# An antibody Fv against an ArnR1-like winged helix-turn-helix protein

Target, the ArnR1-like winged helix-turn-helix domain-containing protein of Nitrososphaera viennensis: MFHSSDAMSSPETRIGYLARVMKVLIENDGITVTNLAMLSRTNHKRCNVLLARLEQRGFVKIRTKGKRRYVILTERGTTFARRVVEVSQLQFWLCA

Starting Fv, numbered sequentially along each chain: VH: EVQLQQSGAELVKPGASVKLSCKASGYTDSPPHMHWVKQRPGRGLEWIGRINLYIGQAKYNLKFKSKATLTVDKPSSTAYMQLSSLTSEDSAVYYCARNVYDDDGIVMYWGQGTTLTVSS VL: QAVVTQESALTTSPGETVTLTCRSSTGAITDSDDVNWVQEKPRHLFTGLIGGTSDREPGVPARFSGSLIGNKAALTITGAQTEDEAIYFCALPLNGTLVFGGGTKLTVL

Predicted starting complex, target first:
């Protein structure tokens, strides 16, 4: 198996991307995948990849009602999200 | 099924503080926030703030930031709202409310309300 | 500084269809929003009616429906009943907060 691209990613954006998504999830009472992507300044494809990983780890639940898909942090997910946001804030303080 | 049980009515004097409670039961994998809402006759509903029941993080309506303090006791799943420096303007019915996502969709559950009377 | 506006009062008759609306000062209410409708009856009895803009909550009579009409959210009661006399609030989640409308007092004569 091989990777689809030699431009694998911008390593410097991974924790920042995760933190943007986690901030939105902590702030909201469940949120549609569409709104999560919009507020996190990402797209559906990238967002759904992350959500699948988070769901597999038990950090989120994804529920469907009608045409809407909702993302809900679990208790484990909330603890994880808090840690991610805290780490992201520490990077900010160090660069100030 | 989630149920929200609020503490009983309060009669207090101006200048005092009061601590209202809201106990959540019927565990679910629900969004973690408990909302607090103020209702005065003829004044509609005012959102006071919300608190994350898992981590104790709160967000406030700016109008209430110096009036209300939200806390949580995680073991008992009980949210608290302390109202300080009470005046007659604080006389109201206070509700806790929570969105719950279950297999049937999103349902907003409300507590029965707590009547606060601030009287000299 | 979001403001959510509702009709202050509406009057209808049993069997009539009545529509209550909910408008946001921040712009059009769209499929991206999750508008809640809540009924208040005497003795401060609050009952959720609609969540997610159009999803009727369990146990809510079928005559209640939620929708979008133009730039507004709407609660429609098809075939109003005398027990539907109540105050109806819409609530709009915004940036982790919750903004209530002023409430519509529905009279059923």
């Amino acid at each position: 198996m091989f990777h689809s691209s030699d431009a694998m990613s911008s390593p410097e954006t991974r924790i920042g991307y995760l933190a943007r998504v986690m901030k939105v999830l902590i702030e909201n009472d469940g949120i549609t995948v569409t709104n999560l992507a919009m507020l996190s300044r990402t797209n559906h494809k990238r967002c759904n990849v992350l959500l699948a990983r988070l769901e597999q780890r038990g950090f989120v639940k994804i529920r469907t009602k009608g045409k809407r898909r909702y993302v809900i942090l679990t208790e484990r997910g909330t603890t994880f999200a808090r840690r991610v946001v805290e780490v992201s804030q520490l990077q900010f303080w160090l660069c100030a | 099924e989630v149920q929200l049980q609020q503490s009983g009515a309060e009669l207090v004097k101006p200048g005092a503080s009061v601590k209202l409670s809201c106990k959540a039961s019927g565990y679910t994998d629900s969004p973690p926030h408990m909302h607090w809402v103020k209702q005065r006759p003829g004044r509609g509903l005012e959102w006071i703030g919300r608190i994350n029941l898992y981590i104790g993080q709160a967000k406030y309506n700016l109008k209430f930031k110096s009036k209300a303090t939200l806390t949580v006791d995680k073991p008992s799943s009980t949210a608290y709202m302390q109202l300080s420096s009470l005046t007659s303007e604080d006389s109201a019915v206070y509700y806790c409310a929570r969105n719950v996502y279950d297999d049937d969709g999103i349902v907003m559950y409300w507590g029965q309300g707590t009547t606060l009377t601030v009287s000299s | 500084q979001a403001v959510v506006t509702q009709e202050s009062a509406l009057t209808t008759s049993p069997g009539e269809t009545v529509t209550l609306t909910c408008r946001s000062s921040t712009g059009a209410i769209t499929d991206s929003d999750d508008v809640n409708w809540v009924q208040e009856k005497p003795r401060h009895l609050f009952t959720g009616l609609i969540g997610g803009t159009s999803d009727r909550e369990p146990g809510v009579p079928a005559r209640f429906s939620g929708s979008l009409i133009g730039n507004k959210a709407a609660l429609t009661i098809t075939g109003a009943q005398t027990e539907d006399e109540a105050i109806y609030f819409c609530a709009l989640p915004l940036n982790g907060t919750l903004v209530f409308g002023g409430g519509t007092k529905l009279t059923v004569l």

All structures here are computed, and every statement about binding is a prediction from those models, not a measurement.

## The target's strands and nearby loops

What does heavy Tyr101→Phe + light Ser54→Asp + light Asn95→Arg do to the starting design? Heavy Tyr101 rests against target Arg63, Tyr70 and Ile72; neither light residue makes steady contact.

Result: Predicted affinity is higher, and this mutant becomes the running best. Heavy Phe101 keeps all three partners, light Asp54 grazes target Arg68, and light Arg95 has no steady partner. The ring's hydroxyl seems dispensable, and an acid may suit the basic strands, but no mutation can be credited alone.

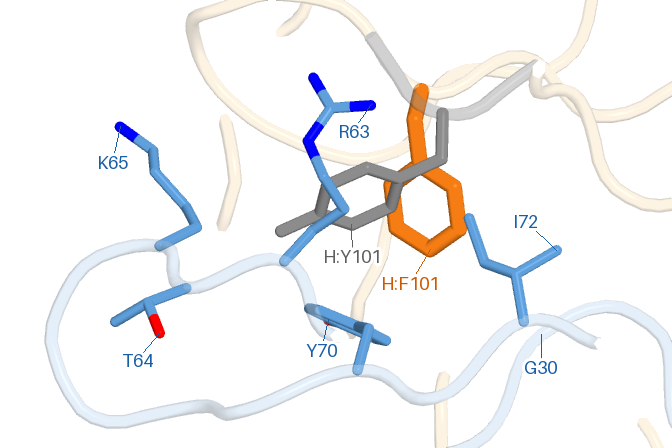
Heavy Tyr101→Phe near target Arg63, Tyr70 and Ile72, with the old side chain gray, the new one orange and target residues blue. In every panel, a dashed line is a polar contact in that particular model; the text goes by what most predictions agree on, which may be fewer bonds.

How does heavy Pro32→Thr + heavy Asp104→Trp compare with the running best? Heavy Pro32 skims target Asp29, and heavy Asp104 has a backbone hydrogen bond with target Lys65.

Result: The pair is predicted to be tolerated, with no real change, and is not kept. Heavy Thr32 settles against target Asp29, which gains hydrogen bonds from heavy His33 and His35, while heavy Trp104 only brushes target Lys65. Gains and losses may cancel.

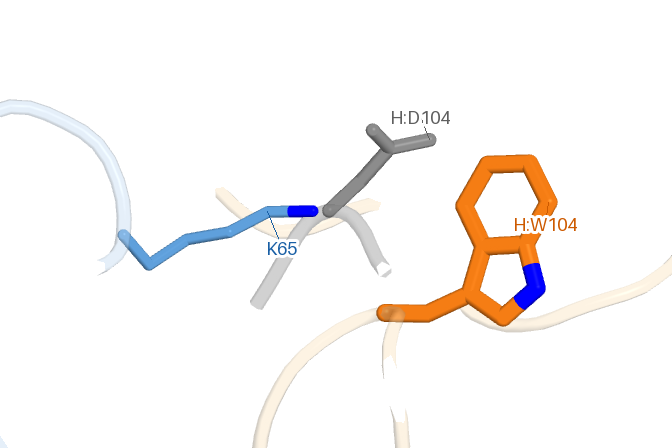
Heavy Asp104→Trp beside target Lys65.

What follows from heavy Asp102→Trp + light Asp54→Tyr? Heavy Asp102 has a backbone hydrogen bond with target Arg63, and light Asp54 grazes target Arg68.

Result: This mutant is predicted to bind far worse. Both contacts persist, so they do not explain the drop. Removing two negative charges near target arginines may weaken longer-range attraction.

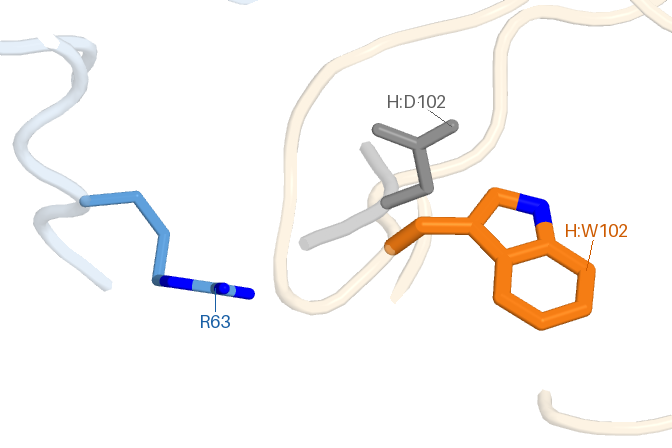
Heavy Asp102→Trp beside target Arg63.

## The light-chain loops and their heavy-chain partners

How does heavy Ser30→Asn + light Ser32→Gln + light Gly52→Asp fare? Heavy Ser30 skims target Ile72, while light Ser32 and Gly52 have backbone hydrogen bonds with target Asn35 and Arg68, respectively.

Result: Predicted affinity is lower. Heavy Asn30 remains marginal, yet light Gln32 adds contacts with target Thr32 and Thr34, and light Asp52 forms salt bridges with target Lys65 and Arg68 and a hydrogen bond with Tyr70. These richer contacts leave the loss unexplained; replacing a flexible glycine might strain the loop.

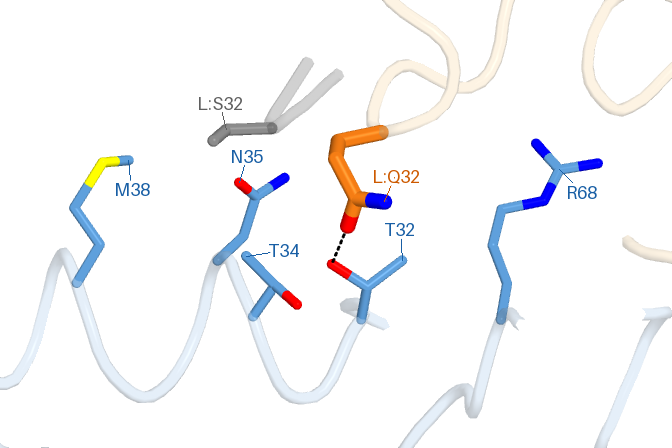
Light Ser32→Gln near target Thr32, Thr34 and Asn35.

What about heavy Phe101→Asn + light Asp31→Asn + light Asp34→Tyr? Heavy Phe101 lies against target Arg63, Tyr70 and Ile72. Light Asp31 grazes target Arg68, and light Asp34 forms a salt bridge with it while touching target Tyr70.

Result: The predicted loss is large, and the Fv cannot be placed reliably, so new contacts are unknown. Giving up both an aromatic ring and a salt bridge is a plausible cause.

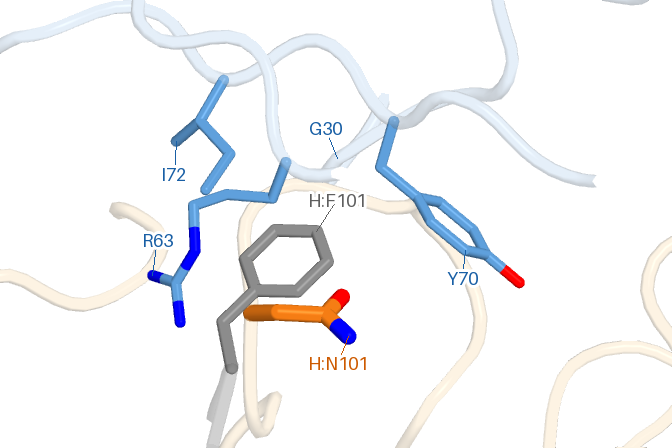
Heavy Phe101→Asn laid onto the earlier design's pose, near target Arg63, Tyr70 and Ile72.

What is expected of heavy Ser30→Arg + light Asp33→Tyr? The old residues make only glancing contact, heavy Ser30 with target Ile72 and light Asp33 with target Arg68.

Result: The mutant is expected to be a weaker binder. Heavy Arg30 merely skims target Ile72 and Leu73, and light Tyr33 has no steady partner. Both mutations make the Fv more positive, which may suit the basic strands poorly.

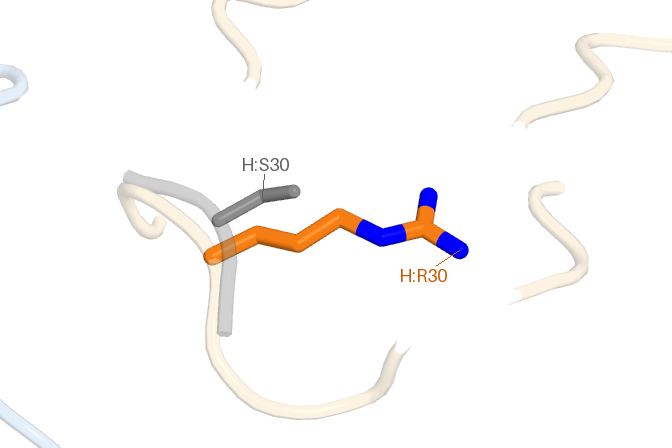
Heavy Ser30→Arg, with no target residue close enough to be drawn.

## Across the target's helices and strands

How does heavy Ile55→Phe + light Asp54→Leu + light Asp55→Gly affect the complex? Heavy Ile55 sits against target Thr78 and Arg82 on a helix, light Asp54 grazes target Arg68, and light Asp55 leans on target Lys65.

Result: The combination is predicted to be very damaging. Heavy Phe55 keeps both helix contacts, but light Leu54 loses touch and light Gly55 only brushes target Lys65. Losing two acids may be the cost, even though light Glu57 picks up a salt bridge with that lysine.

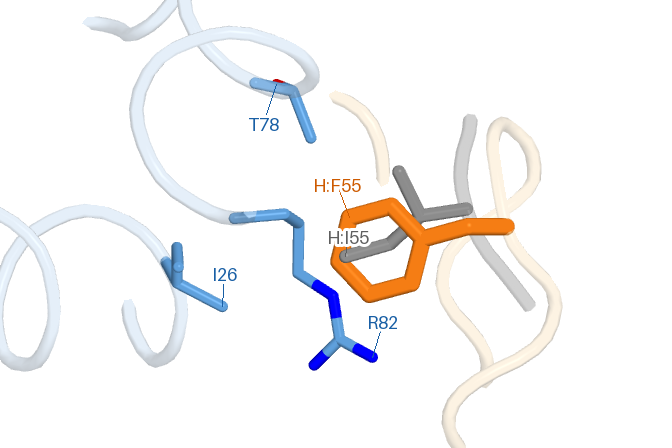
Heavy Ile55→Phe near target Ile26, Thr78 and Arg82.

What happens with heavy Ile106→Leu + light Ser32→Leu + light Gly52→Arg? Heavy Ile106 touches target Tyr70, and light Ser32 and Gly52 have their backbone hydrogen bonds with target Asn35 and Arg68.

Result: Predicted affinity is much lower, and the Fv shifts on the target. Neither leucine makes steady contact, light Arg52 just reaches target Met38, and heavy Asp29 leaves target Lys61. A long, positive side chain introduced beside target Arg68 could cause both crowding and repulsion.

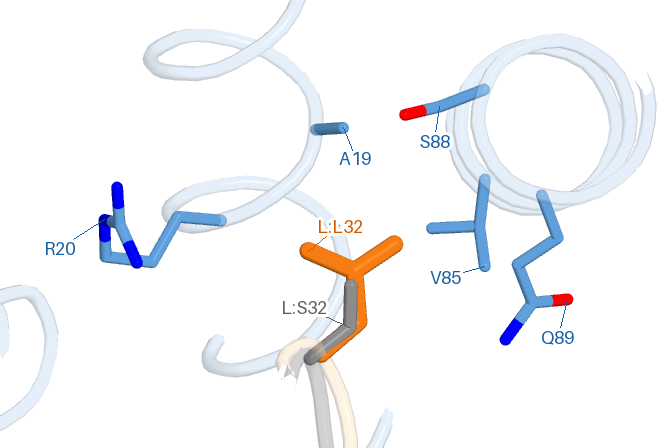
Light Ser32→Leu, with the old binder laid onto the new pose, near target Ala19, Arg20, Val85, Ser88 and Gln89.

Where does heavy Tyr54→Arg + heavy Phe101→Tyr + light Ser32→Asn lead? Heavy Tyr54 covers target Glu75 and Thr78, heavy Phe101 meets target Arg63, Tyr70 and Ile72, and light Ser32 has its backbone bond with target Asn35.

Result: This mutant is predicted to bind worse. Heavy Arg54 and light Asn32 keep the old contacts, while heavy Tyr101 trades target Arg63 for Asp29 and Gly30. Arginine forms no salt bridge with target Glu75 and may cover the helix less well than a ring, though the restored hydroxyl could also contribute.

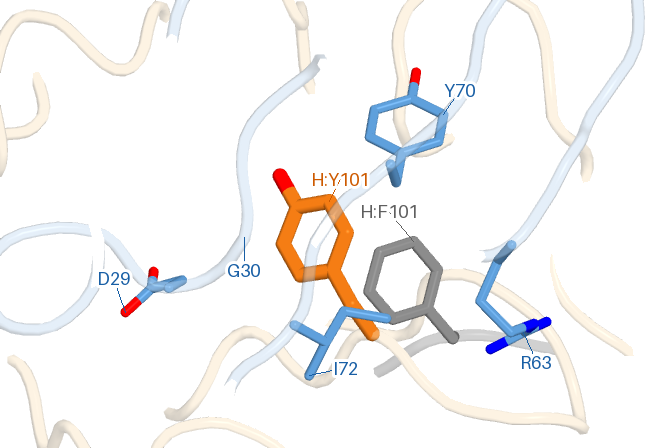
Heavy Phe101→Tyr near target Asp29, Gly30, Arg63, Tyr70 and Ile72.

## Around target Asn35 and Lys65

What does heavy Asp104→Asn + light Asp31→Trp + light Ser32→Lys do? Heavy Asp104 and light Ser32 have backbone hydrogen bonds with target Lys65 and Asn35, respectively, and light Asp31 grazes target Arg68.

Result: Predicted affinity is about the same, so the running best stays. Both backbone bonds survive, light Lys32 reaches target Met38, and light Trp31 has no steady partner. A new salt bridge from light Asp55 to target Arg68 may offset the lost acids, suggesting that not every negative charge is needed.

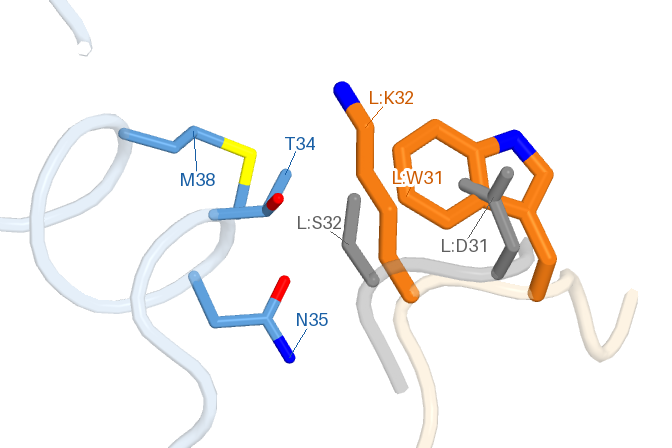
Light Ser32→Lys + light Asp31→Trp near target Thr34, Asn35 and Met38.

How does heavy Gly105→Val + light Ser32→Asp compare? Heavy Gly105 skims target Lys65, and light Ser32 has only its backbone bond with target Asn35.

Result: This is a predicted gain, and both mutations enter the running best. Light Asp32 keeps that bond, hydrogen-bonds to target Thr32 and nestles against Thr32 and Thr34; heavy Val105 makes no steady contact. Heavy His33 and His35 also gain bonds to target Asp29. A short acid may suit the threonine pair, but glutamine made the same contacts in a mutant predicted to be weaker, and the valine could act through loop shape.

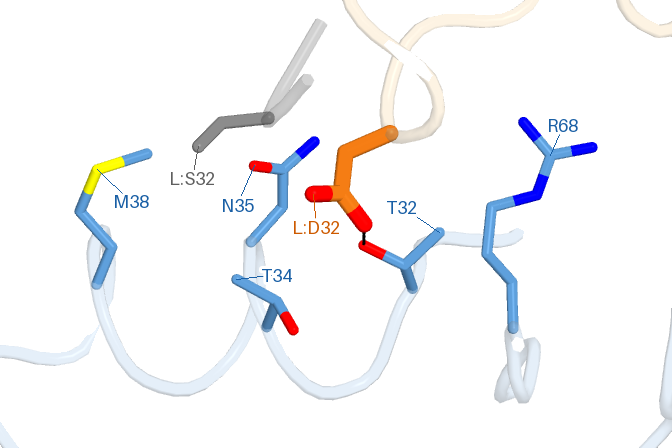
Light Ser32→Asp near target Thr32, Thr34 and Asn35.

## The target's Asp29 loop and the neighboring helix

What comes of heavy Pro32→Arg + heavy His33→Tyr? Heavy Pro32 skims target Asp29. Heavy His33 lies along target Glu27, Asn28 and Asp29, hydrogen-bonding to Asp29 and the Ile26 backbone.

Result: A far weaker binder is expected, and no trustworthy pose emerges. Histidine's compact ring can donate and accept hydrogen bonds, and the longer tyrosine probably cannot reproduce that fit. The arginine may share the blame.

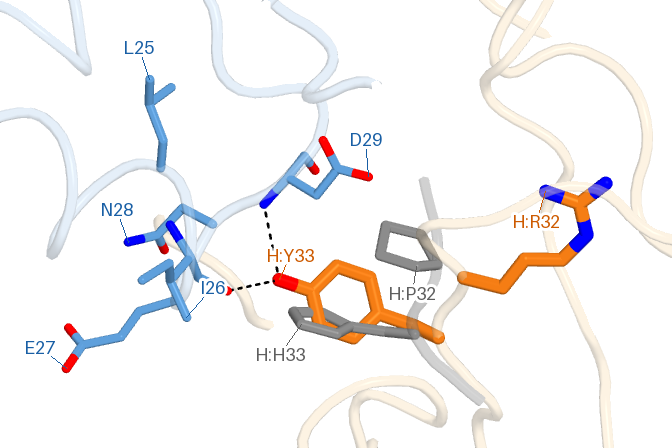
Heavy His33→Tyr + heavy Pro32→Arg beside target Ile26, Glu27, Asn28 and Asp29.

How does heavy Pro31→Tyr + heavy Asn99→Lys fare? Heavy Pro31 touches target Asp29 and Ile72, and heavy Asn99 hydrogen-bonds to that aspartate.

Result: Predicted binding is essentially unchanged, and neither mutation is kept. Heavy Tyr31 retains both partners and adds target Gly30, while heavy Lys99 bonds to the backbone of target Asp29. These positions seem able to take larger side chains that preserve similar contacts.

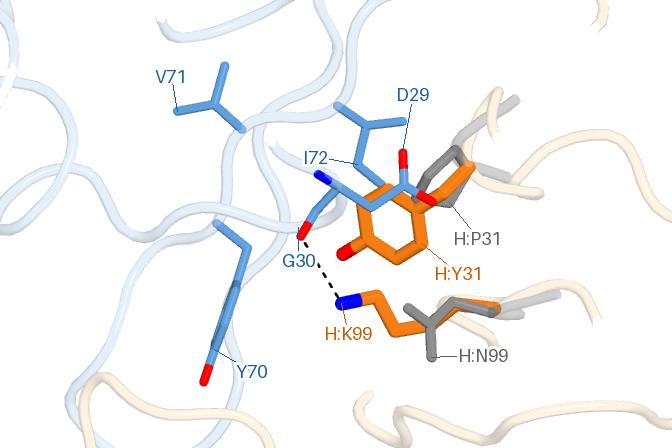
Heavy Pro31→Tyr + heavy Asn99→Lys near target Asp29, Gly30 and Ile72.

What is the effect of heavy His33→Tyr + heavy Tyr54→Val + heavy Asp103→Glu? Heavy His33 engages the target from Ile26 to Asp29, heavy Tyr54 covers target Glu75 and Thr78, and heavy Asp103 grazes target Arg63 and Thr64.

Result: The mutant is predicted to bind far worse, again without a reliable pose. Both mutants carrying heavy Tyr33 behave this way, which points to the histidine's importance, although it is never changed alone.

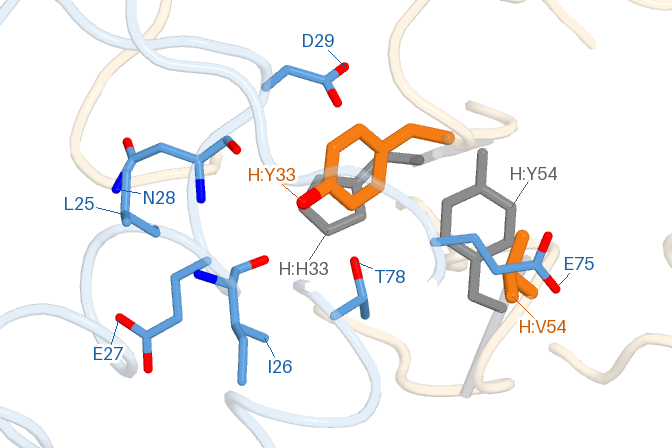
Heavy His33→Tyr + heavy Tyr54→Val laid onto the earlier design's pose, near target Ile26 to Asp29, Glu75 and Thr78.

What does heavy Ser30→Thr + heavy Tyr54→Val + heavy Asn99→Ile bring? Heavy Ser30 skims target Ile72, heavy Tyr54 covers target Glu75 and Thr78, and heavy Asn99 hydrogen-bonds to target Asp29.

Result: Predicted affinity is lower. Heavy Thr30 rests against target Ile72 and heavy Val54 keeps both helix partners, but heavy Ile99 touches target Asp29 without a hydrogen bond, and light Asp32 loses target Thr32. A nonpolar neighbor probably suits that target aspartate poorly, and valine offers the helix less surface than tyrosine.

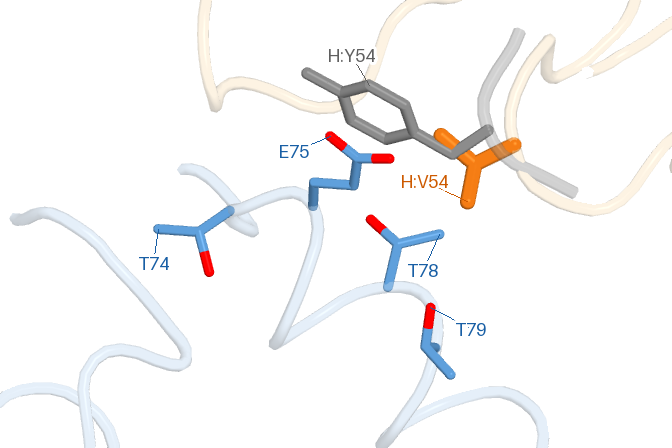
Heavy Tyr54→Val near target Thr74, Glu75, Thr78 and Thr79.

## The whole interface

The overall best carries heavy Tyr101→Phe + heavy Gly105→Val + light Ser32→Asp + light Ser54→Asp + light Asn95→Arg. It is predicted to bind far better than the start, with moderate confidence in the modeled interface.

Its sequence: VH: EVQLQQSGAELVKPGASVKLSCKASGYTDSPPHMHWVKQRPGRGLEWIGRINLYIGQAKYNLKFKSKATLTVDKPSSTAYMQLSSLTSEDSAVYYCARNVFDDDVIVMYWGQGTTLTVSS VL: QAVVTQESALTTSPGETVTLTCRSSTGAITDDDDVNWVQEKPRHLFTGLIGGTDDREPGVPARFSGSLIGNKAALTITGAQTEDEAIYFCALPLRGTLVFGGGTKLTVL

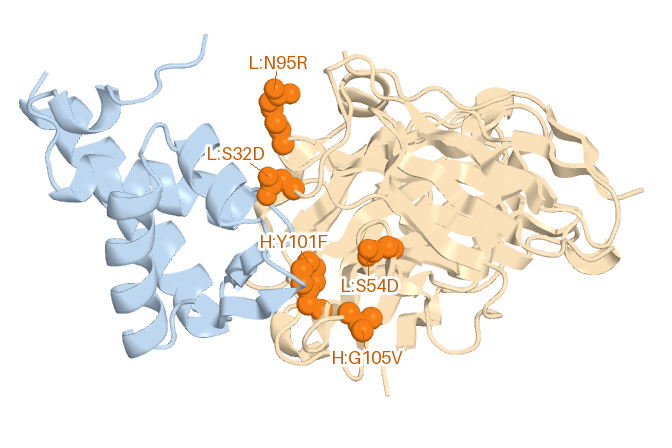
The whole final complex, with the target pale blue, the binder pale orange and side chains that differ from the start as orange spheres.

Mutations always come in groups here, so preferences at single positions remain inferences. The predictions favor hydrogen-bond donors around target Asp29: histidine at heavy 33, supported by heavy His35 and a polar residue at heavy 99. They favor nonpolar cover for target Tyr70 and Ile72, from heavy Phe101, Ile106 and Pro31, and for the helix around target Thr78, from heavy Tyr54 and Ile55.

The basic strands appear to want acids. Heavy Asp29 pairs with target Lys61 and Arg63, and light Asp54 and Asp55 with target Lys65. Light Asp34 hydrogen-bonds to target Tyr70, and light Asp32 to target Thr32.

The predictions argue against tyrosine at heavy 33, removing the ring at heavy 54 or 101, replacing light Gly52 with a charged residue, and stripping acids from the light chain around positions 34, 54 and 55.